# Fitting an antibody Fv to phosphoribosyl-AMP cyclohydrolase

A histidine on a β-strand stood out at this site on *Methanococcoides burtonii* phosphoribosyl-AMP cyclohydrolase, because both antibody chains reached it in the starting model. All structures and binding effects here were computed, not measured.

Target: MIDLDTLKFDGNGLIGAIAQDNRTGEVLMFAFMNREALEKTIETGIAHYWSRSRQKLWKKGESSGHMQKVHELLIDCDMDAIILKISQEGGACHTGYRSCFYRNIEGDVVGEKVFDPADVY

Starting Fv: VH: QVQLVQSGAEVKKPGASVKVSCKASGYTFTYYYMNWVRQATGQGLEWMGWMSADGDYTGYAQKFQGRVTMTRNTSISTAYMELSSLRSEDTAVYYCARRPYLLTKDSGYYLDVWGQGTTVTVSS VL: QSVLTQPPSVSAAPGQKVTISCSGSSSNIGSNSVYWYQQLPGTAPKLLIYSNNKRASGIPDRFSGSKSGTSATLGITGLQTGDEADYYCGTGDESDPFAHVFGGGTKLTVL

Structure prediction before any mutation:
Amino acid sequence: MIDLDTLKFDGNGLIGAIAQDNRTGEVLMFAFMNREALEKTIETGIAHYWSRSRQKLWKKGESSGHMQKVHELLIDCDMDAIILKISQEGGACHTGYRSCFYRNIEGDVVGEKVFDPADVY
Amino acid sequence: QVQLVQSGAEVKKPGASVKVSCKASGYTFTYYYMNWVRQATGQGLEWMGWMSADGDYTGYAQKFQGRVTMTRNTSISTAYMELSSLRSEDTAVYYCARRPYLLTKDSGYYLDVWGQGTTVTVSS
Amino acid sequence: QSVLTQPPSVSAAPGQKVTISCSGSSSNIGSNSVYWYQQLPGTAPKLLIYSNNKRASGIPDRFSGSKSGTSATLGITGLQTGDEADYYCGTGDESDPFAHVFGGGTKLTVL
Repeated sequence: MIDLDTLKFDGNGLIGAIAQDNRTGEVLMFAFMNREALEKTIETGIAHYWSRSRQKLWKKGESSGHMQKVHELLIDCDMDAIILKISQEGGACHTGYRSCFYRNIEGDVVGEKVFDPADVY
Repeated sequence: QVQLVQSGAEVKKPGASVKVSCKASGYTFTYYYMNWVRQATGQGLEWMGWMSADGDYTGYAQKFQGRVTMTRNTSISTAYMELSSLRSEDTAVYYCARRPYLLTKDSGYYLDVWGQGTTVTVSS
Repeated sequence: QSVLTQPPSVSAAPGQKVTISCSGSSSNIGSNSVYWYQQLPGTAPKLLIYSNNKRASGIPDRFSGSKSGTSATLGITGLQTGDEADYYCGTGDESDPFAHVFGGGTKLTVL
């Protein structure tokens, strides 16, 4: 395993992370990790992120039960971004979509809706 | 020396529960996921489930969901597997086996050290 | 029926070569590394091969592994009577990184 001190966390101690569907290659979401979130992800195999708004460790899917199981961690060439290759049931987005990237730049919904948020939240 | 030492053989009646222990030594207990695999006499290996290195997460094979519980006591480097509502078909040797917590496609899935096995016999 | 298919038995004389096949699908062998275990009579399984073709510590180079598509092969050359054992292939699952999938096992007899 590489030395985690070689990763380039930003001025707030954060690194960007992309969750990608391990089977399909679909990009599901983007979030931030601090060092604690990264270490917890490695220890558990379950994706953990840092919530900037709540200032705490955030485990994706804790409320829904649809956690992100991590197959692989990849680090970009500049050491300042991470890809998580994950398996997750249902949708990655609280809005009911498989991917949080469900709108194009014209504002049109182009993503797959896979659940009704009113049935979960 | 890296070692997983399991509790001794058990004889149980149908409907009972069994709890098998697995004591780890010679390595940092929290750097490995613990797995449980069973083997009926003359049969192949059957994966039952896993527990994360810190013990906070478990996952069970669908066949055992609702009947198996995996726990640990980190202060004594010991993992446990409890199987309830035992049937004669649960007669098997039960193994603990560790997996490194490395998240790489090519190196993270194998079980490198196994316990000696615990024979559980379920008979009426 | 096991998810991974292995021949139930193989045999050869001391000094000869044998291969043991392991056949799976795109969701297991096709997407994941293959590992092999040796189980001597009355003992726990022992890791032989990981990452398709890498030998575990202390395993002699007469043991080899390979993977092609959805199939894998364990090769054993220079057979010895001490190689008489059951051999299992194993791999992961593309939808659950924690699951382990095993073959049904192959009994090797050294005649």

Numbering is sequential along each chain. Binder residues are labelled heavy or light, and all others belong to the target.

That histidine, H71, lay in the K69–L73 strand, which met CDR-H3 and CDR-L3. CDR-H1 and CDR-H2 covered the T41–T44 helical stretch and the loop after it. Each variant was built on the best design so far, the parent sequence.

## 1. Heavy D54N

Heavy D54N left predicted binding about as it was. The CDR-H2 aspartate had paired with K40 while sitting near the like-charged E43, and asparagine only grazed them. Heavy D56 also lost its K40 salt bridge, so lost attraction may have cancelled the relief from repulsion.

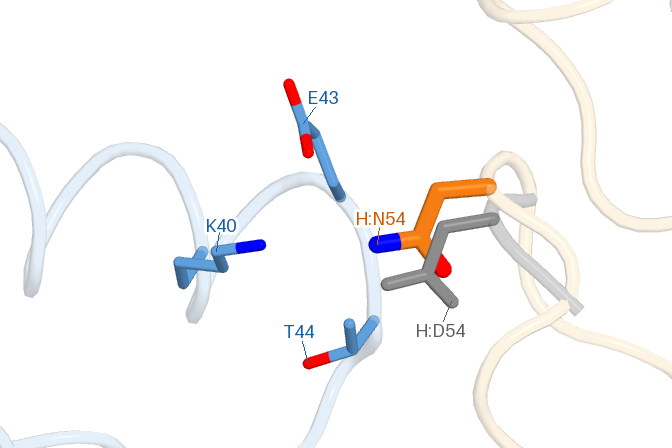
Heavy D54N beside K40, E43 and T44, with the old side chain gray, the new one orange and target residues blue. The close-ups each come from a single predicted structure, whose polar contacts are dashed; only those that persist from model to model count as bonds in the text.

## 2. Light A99I

For light A99I, predicted affinity stayed level. Neither side chain at this CDR-L3 position kept a steady hold on the target, so the added hydrophobic bulk probably had nothing to bury against.

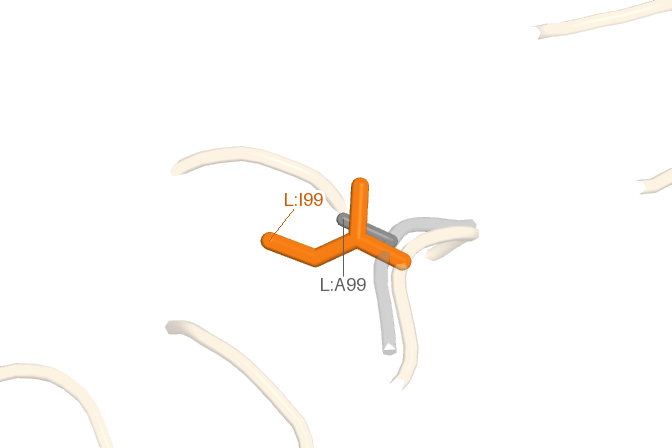
Light A99I, with no target residue near enough to draw.

## 3. Heavy D54N, light E94I and light S95N

With these mutations installed, the Fv was a superior binder in the model and became the parent sequence. Light I94 still leaned on R23 and kept its backbone hydrogen bond to H71, while trading S87 for N22. Light N95 retained the backbone bond to S87, and heavy N54 again gave up K40.

Heavy D54N alone had been neutral, which pointed to the CDR-L3 pair or the combination without isolating a cause.

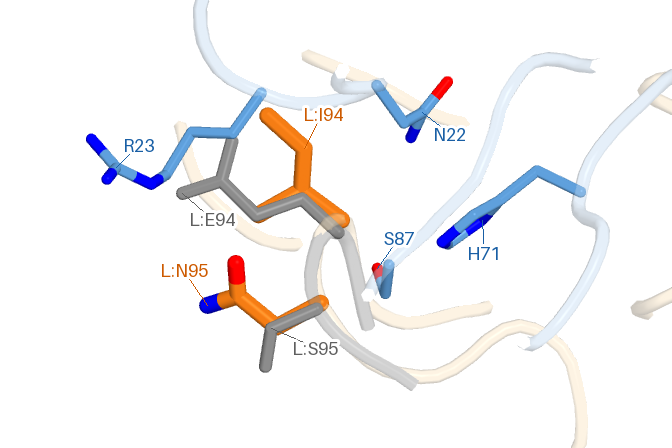
Light E94I and S95N with N22, R23, H71 and S87.

## 4. Heavy K105R

Modelled in complex, heavy K105R seemed no different as a binder. The CDR-H3 lysine had rested against E72. Arginine formed a salt bridge there and a hydrogen bond to N22, but also approached the positive K85, perhaps offsetting those gains.

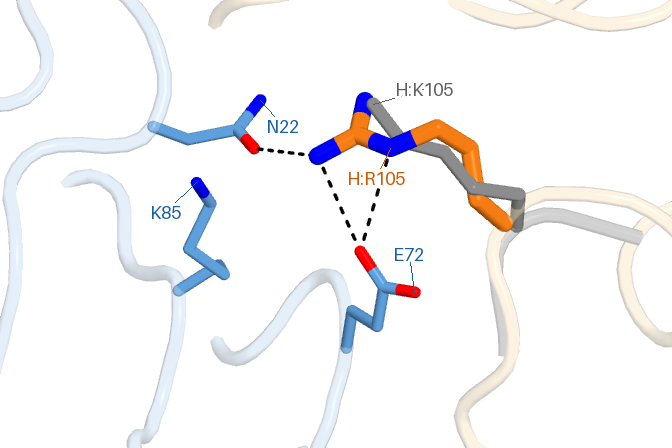
Heavy K105R among N22, E72 and K85.

## 5. Heavy T104S

Introducing heavy T104S increased predicted affinity, and it was carried forward. Threonine had brushed H71 and E72, while serine brushed only H71. The contacts did not explain the gain, though removing a β-branch may have let CDR-H3 settle more comfortably.

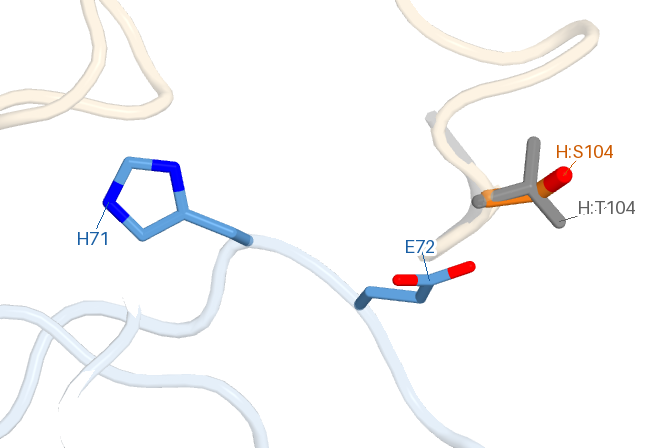
Heavy T104S near H71 and E72.

## 6. Heavy Y101F

Heavy Y101F made little difference to computed binding. Phenylalanine lay against I42 and E43 just as tyrosine had, suggesting that this CDR-H3 ring covered the helix without needing its hydroxyl.

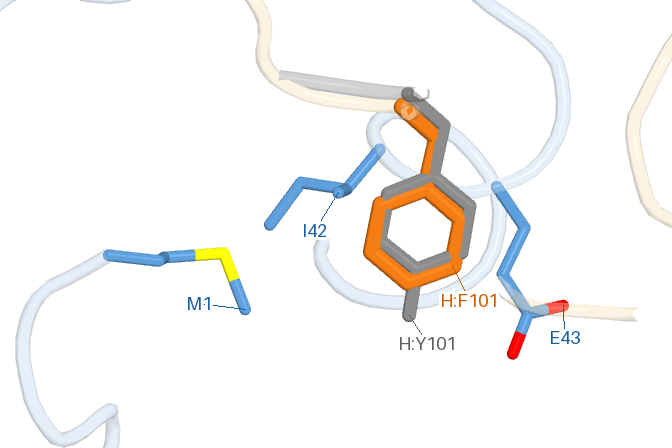
Heavy Y101F with M1, I42 and E43.

## 7. Heavy S52Y, Y101L and K105L

For this variant, predicted affinity fell sharply, and the complex could not be placed reliably. In the parent sequence, heavy S52 had sat against T44, heavy Y101 against I42 and E43, and heavy K105 against E72 with a hydrogen bond to N22. Crowding at T44, a missing ring or lost polar contact could each have contributed.

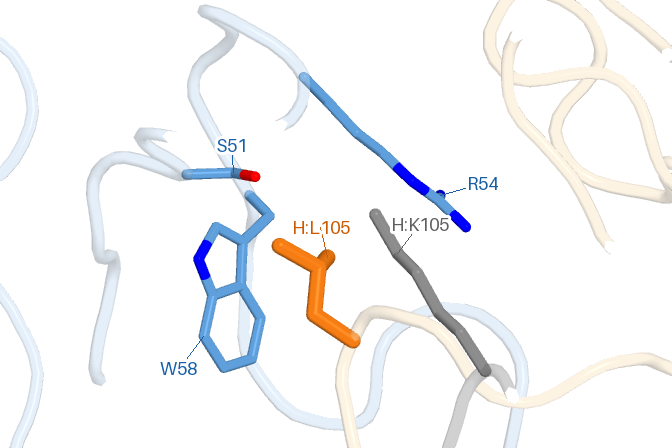
Heavy K105L with target S51, R54 and W58, the old binder overlaid on the new pose.

## 8. Heavy K105R

With heavy K105R installed, now beside heavy S104, the model gave an equivalent binder. Lysine already reached N22 and E72. Arginine added a salt bridge to E72 but remained near K85, so either basic residue appeared adequate.

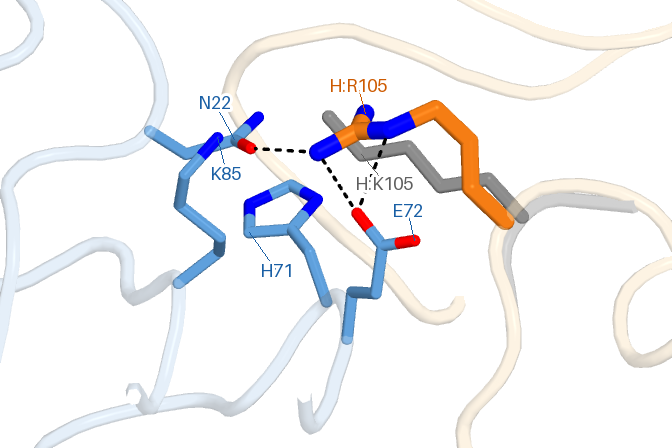
Heavy K105R with N22, H71, E72 and K85.

## 9. Light G92E, I94D and D96N

Modelled with the target, this variant seemed a far weaker binder and had no dependable orientation. Previously, light I94 had leaned on R23, light D96 had skimmed K69, H71 and S87, and light G92 had made no lasting contact. Replacing glycine or rearranging charges may have distorted CDR-L3, but the effects could not be separated.

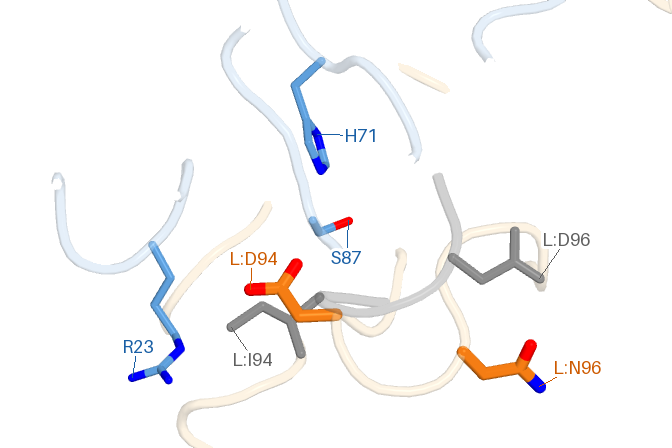
Light I94D and D96N with R23, H71 and S87, the old binder overlaid on the new pose.

## 10. Heavy Y110K

Introducing heavy Y110K increased computed affinity, and it joined the parent sequence. Neither residue at this CDR-H3 position steadily touched the target, and heavy Y33 lost contacts with T44 and G45. The contacts left the gain unexplained, although an effect on loop shape or overall charge was possible.

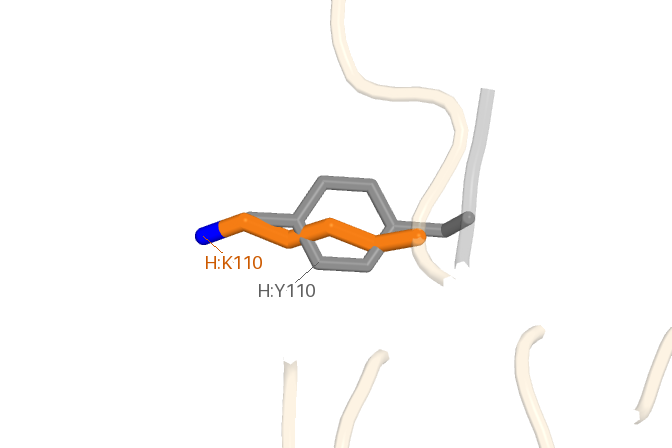
Heavy Y110K, with no target residue within drawing range.

## 11. Heavy Y57S, heavy Y101L and light I94D

Together, these mutations left predicted binding about the same. Heavy S57 gave up the tyrosine's contacts with I46, M67 and K59 but hydrogen-bonded to the T44 backbone. Heavy L101 kept only I42, while light D94 lost R23 and added a backbone bond to S87. Rearranged CDR-H2 contacts with E43 may have compensated.

Heavy Y101L and light I94D were therefore tolerable here, shifting suspicion toward their companions in variants 7 and 9.

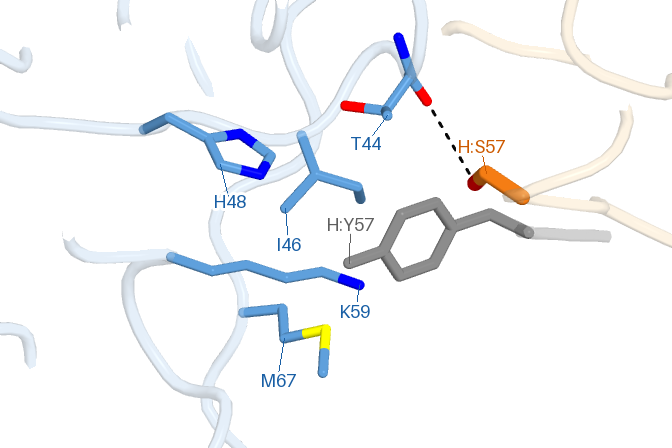
Heavy Y57S with T44, I46, H48, K59 and M67.

## 12. Heavy L103V

For heavy L103V, predicted affinity dropped steeply. This CDR-H3 leucine had bridged T41 and I42 on the helix to V70, E72 and L73 on the strand. Valine kept the strand contacts, including the backbone hydrogen bond to L73, but lost both helix residues. It was probably too short to fill the space between them.

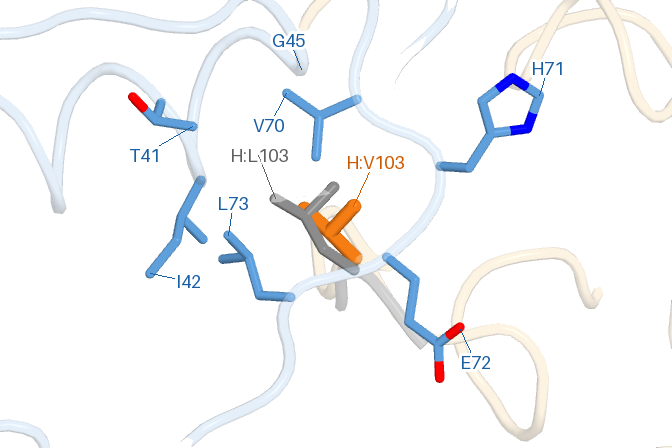
Heavy L103V among T41, I42, G45 and V70 through L73.

## 13. Heavy L102E

With heavy L102E installed, the Fv was predicted to be a much inferior binder, with no trustworthy placement. Leucine had rested on M1. A carboxylate likely suited that greasy side chain poorly, since burying a charge without a partner is costly.

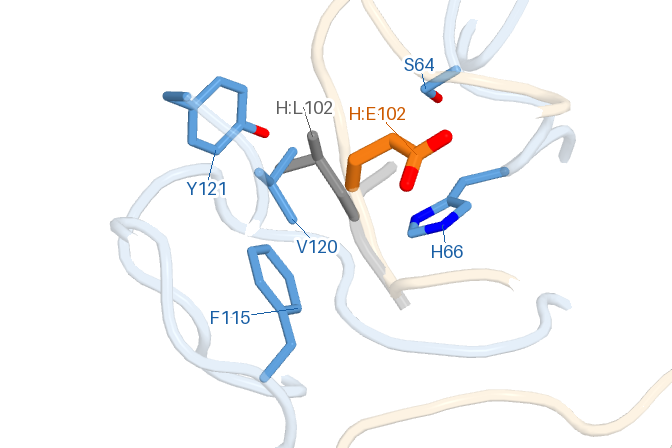
Heavy L102E with target S64, H66, F115, V120 and Y121, the old binder overlaid on the new pose.

## 14. Heavy Y109N

In the modelled complex, heavy Y109N seemed a weaker binder. Tyrosine had only grazed H71, and asparagine held no steady contact. So small a contact hardly explained the loss, and the ring may instead have supported CDR-H3.

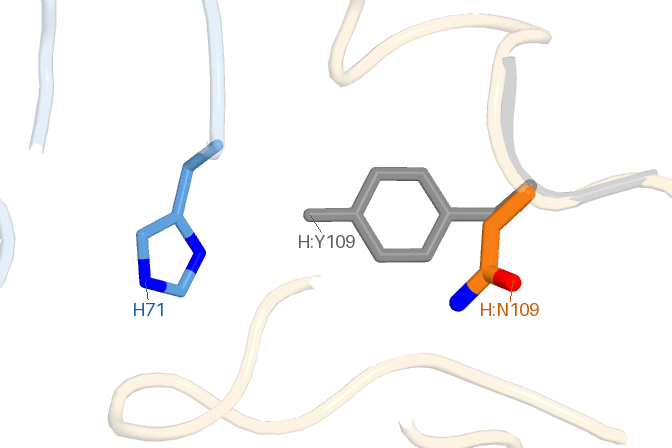
Heavy Y109N near H71.

## 15. Heavy D56E, heavy K105R and light N95S

Introducing these mutations left predicted affinity essentially unchanged. Heavy E56 formed a salt bridge to K59, where aspartate had lacked a partner, and light S95 added a hydrogen bond to R23. Heavy R105 kept lysine's contacts but neared K85. The new polar bonds may only have repaid the cost of displacing water.

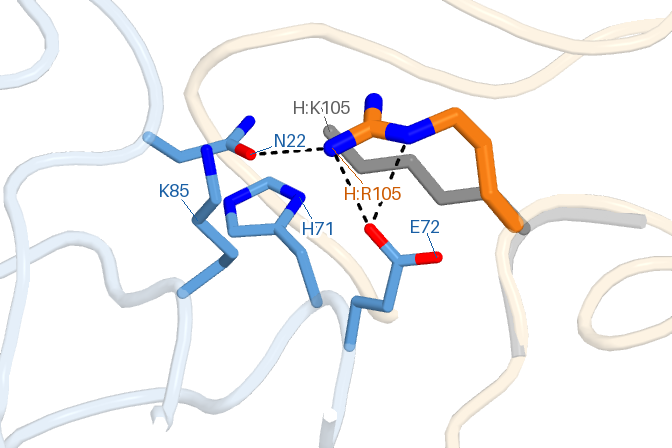
Heavy K105R beside N22, H71, E72 and K85.

## 16. Heavy W50Y, N54H and Y101N

These mutations weakened predicted binding. Heavy Y50 hydrogen-bonded to the backbone of T44, a residue tryptophan had merely skimmed, and heavy H54 stayed against E43. Heavy N101 lost M1 and E43, while heavy L102 left M1 and heavy L103 left T41. Looser CDR-H3 packing was a plausible cause, though no mutation was isolated.

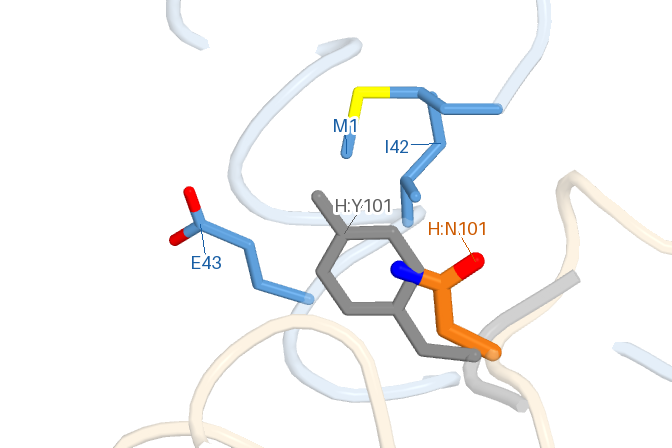
Heavy Y101N with M1, I42 and E43.

## What this target wants

The best design was variant 10, carrying heavy D54N, T104S and Y110K with light E94I and S95N. It was predicted to bind far better than the start, with moderate confidence in the interface.

Final Fv: VH: QVQLVQSGAEVKKPGASVKVSCKASGYTFTYYYMNWVRQATGQGLEWMGWMSANGDYTGYAQKFQGRVTMTRNTSISTAYMELSSLRSEDTAVYYCARRPYLLSKDSGYKLDVWGQGTTVTVSS VL: QSVLTQPPSVSAAPGQKVTISCSGSSSNIGSNSVYWYQQLPGTAPKLLIYSNNKRASGIPDRFSGSKSGTSATLGITGLQTGDEADYYCGTGDINDPFAHVFGGGTKLTVL

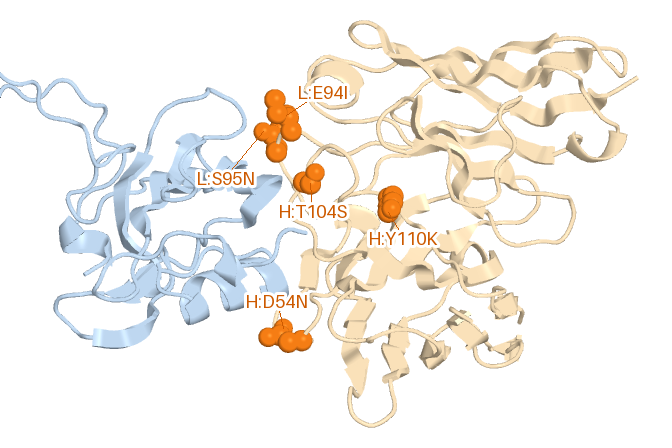
The final complex, with the target pale blue, the binder pale orange and side chains differing from the start as orange spheres.

The predictions favored a hydrophobic CDR-H3, with heavy L103 spanning helix and strand and heavy L102 covering M1. Heavy 101 accepted tyrosine or phenylalanine, and heavy 105 accepted lysine or arginine near E72. Serine at heavy 104, tyrosine at heavy 109 and lysine at heavy 110 were preferred despite little or no target contact.

Around that core, heavy Y33 and A53 bonded to the helix backbone, and heavy Y57 covered T44, I46 and M67, although serine was tolerated there in combination. Light 94 and 95 supplied backbone hydrogen bonds with varied side chains. Light P97 and F98, never mutated, laid nonpolar surface against the strand and neighboring loop.

Extra salt bridges at the rim brought no evident predicted benefit. The models argued against shortening heavy L103, making heavy L102 acidic and, less certainly, combinations that enlarged heavy S52 or light G92 or put asparagine at heavy 101.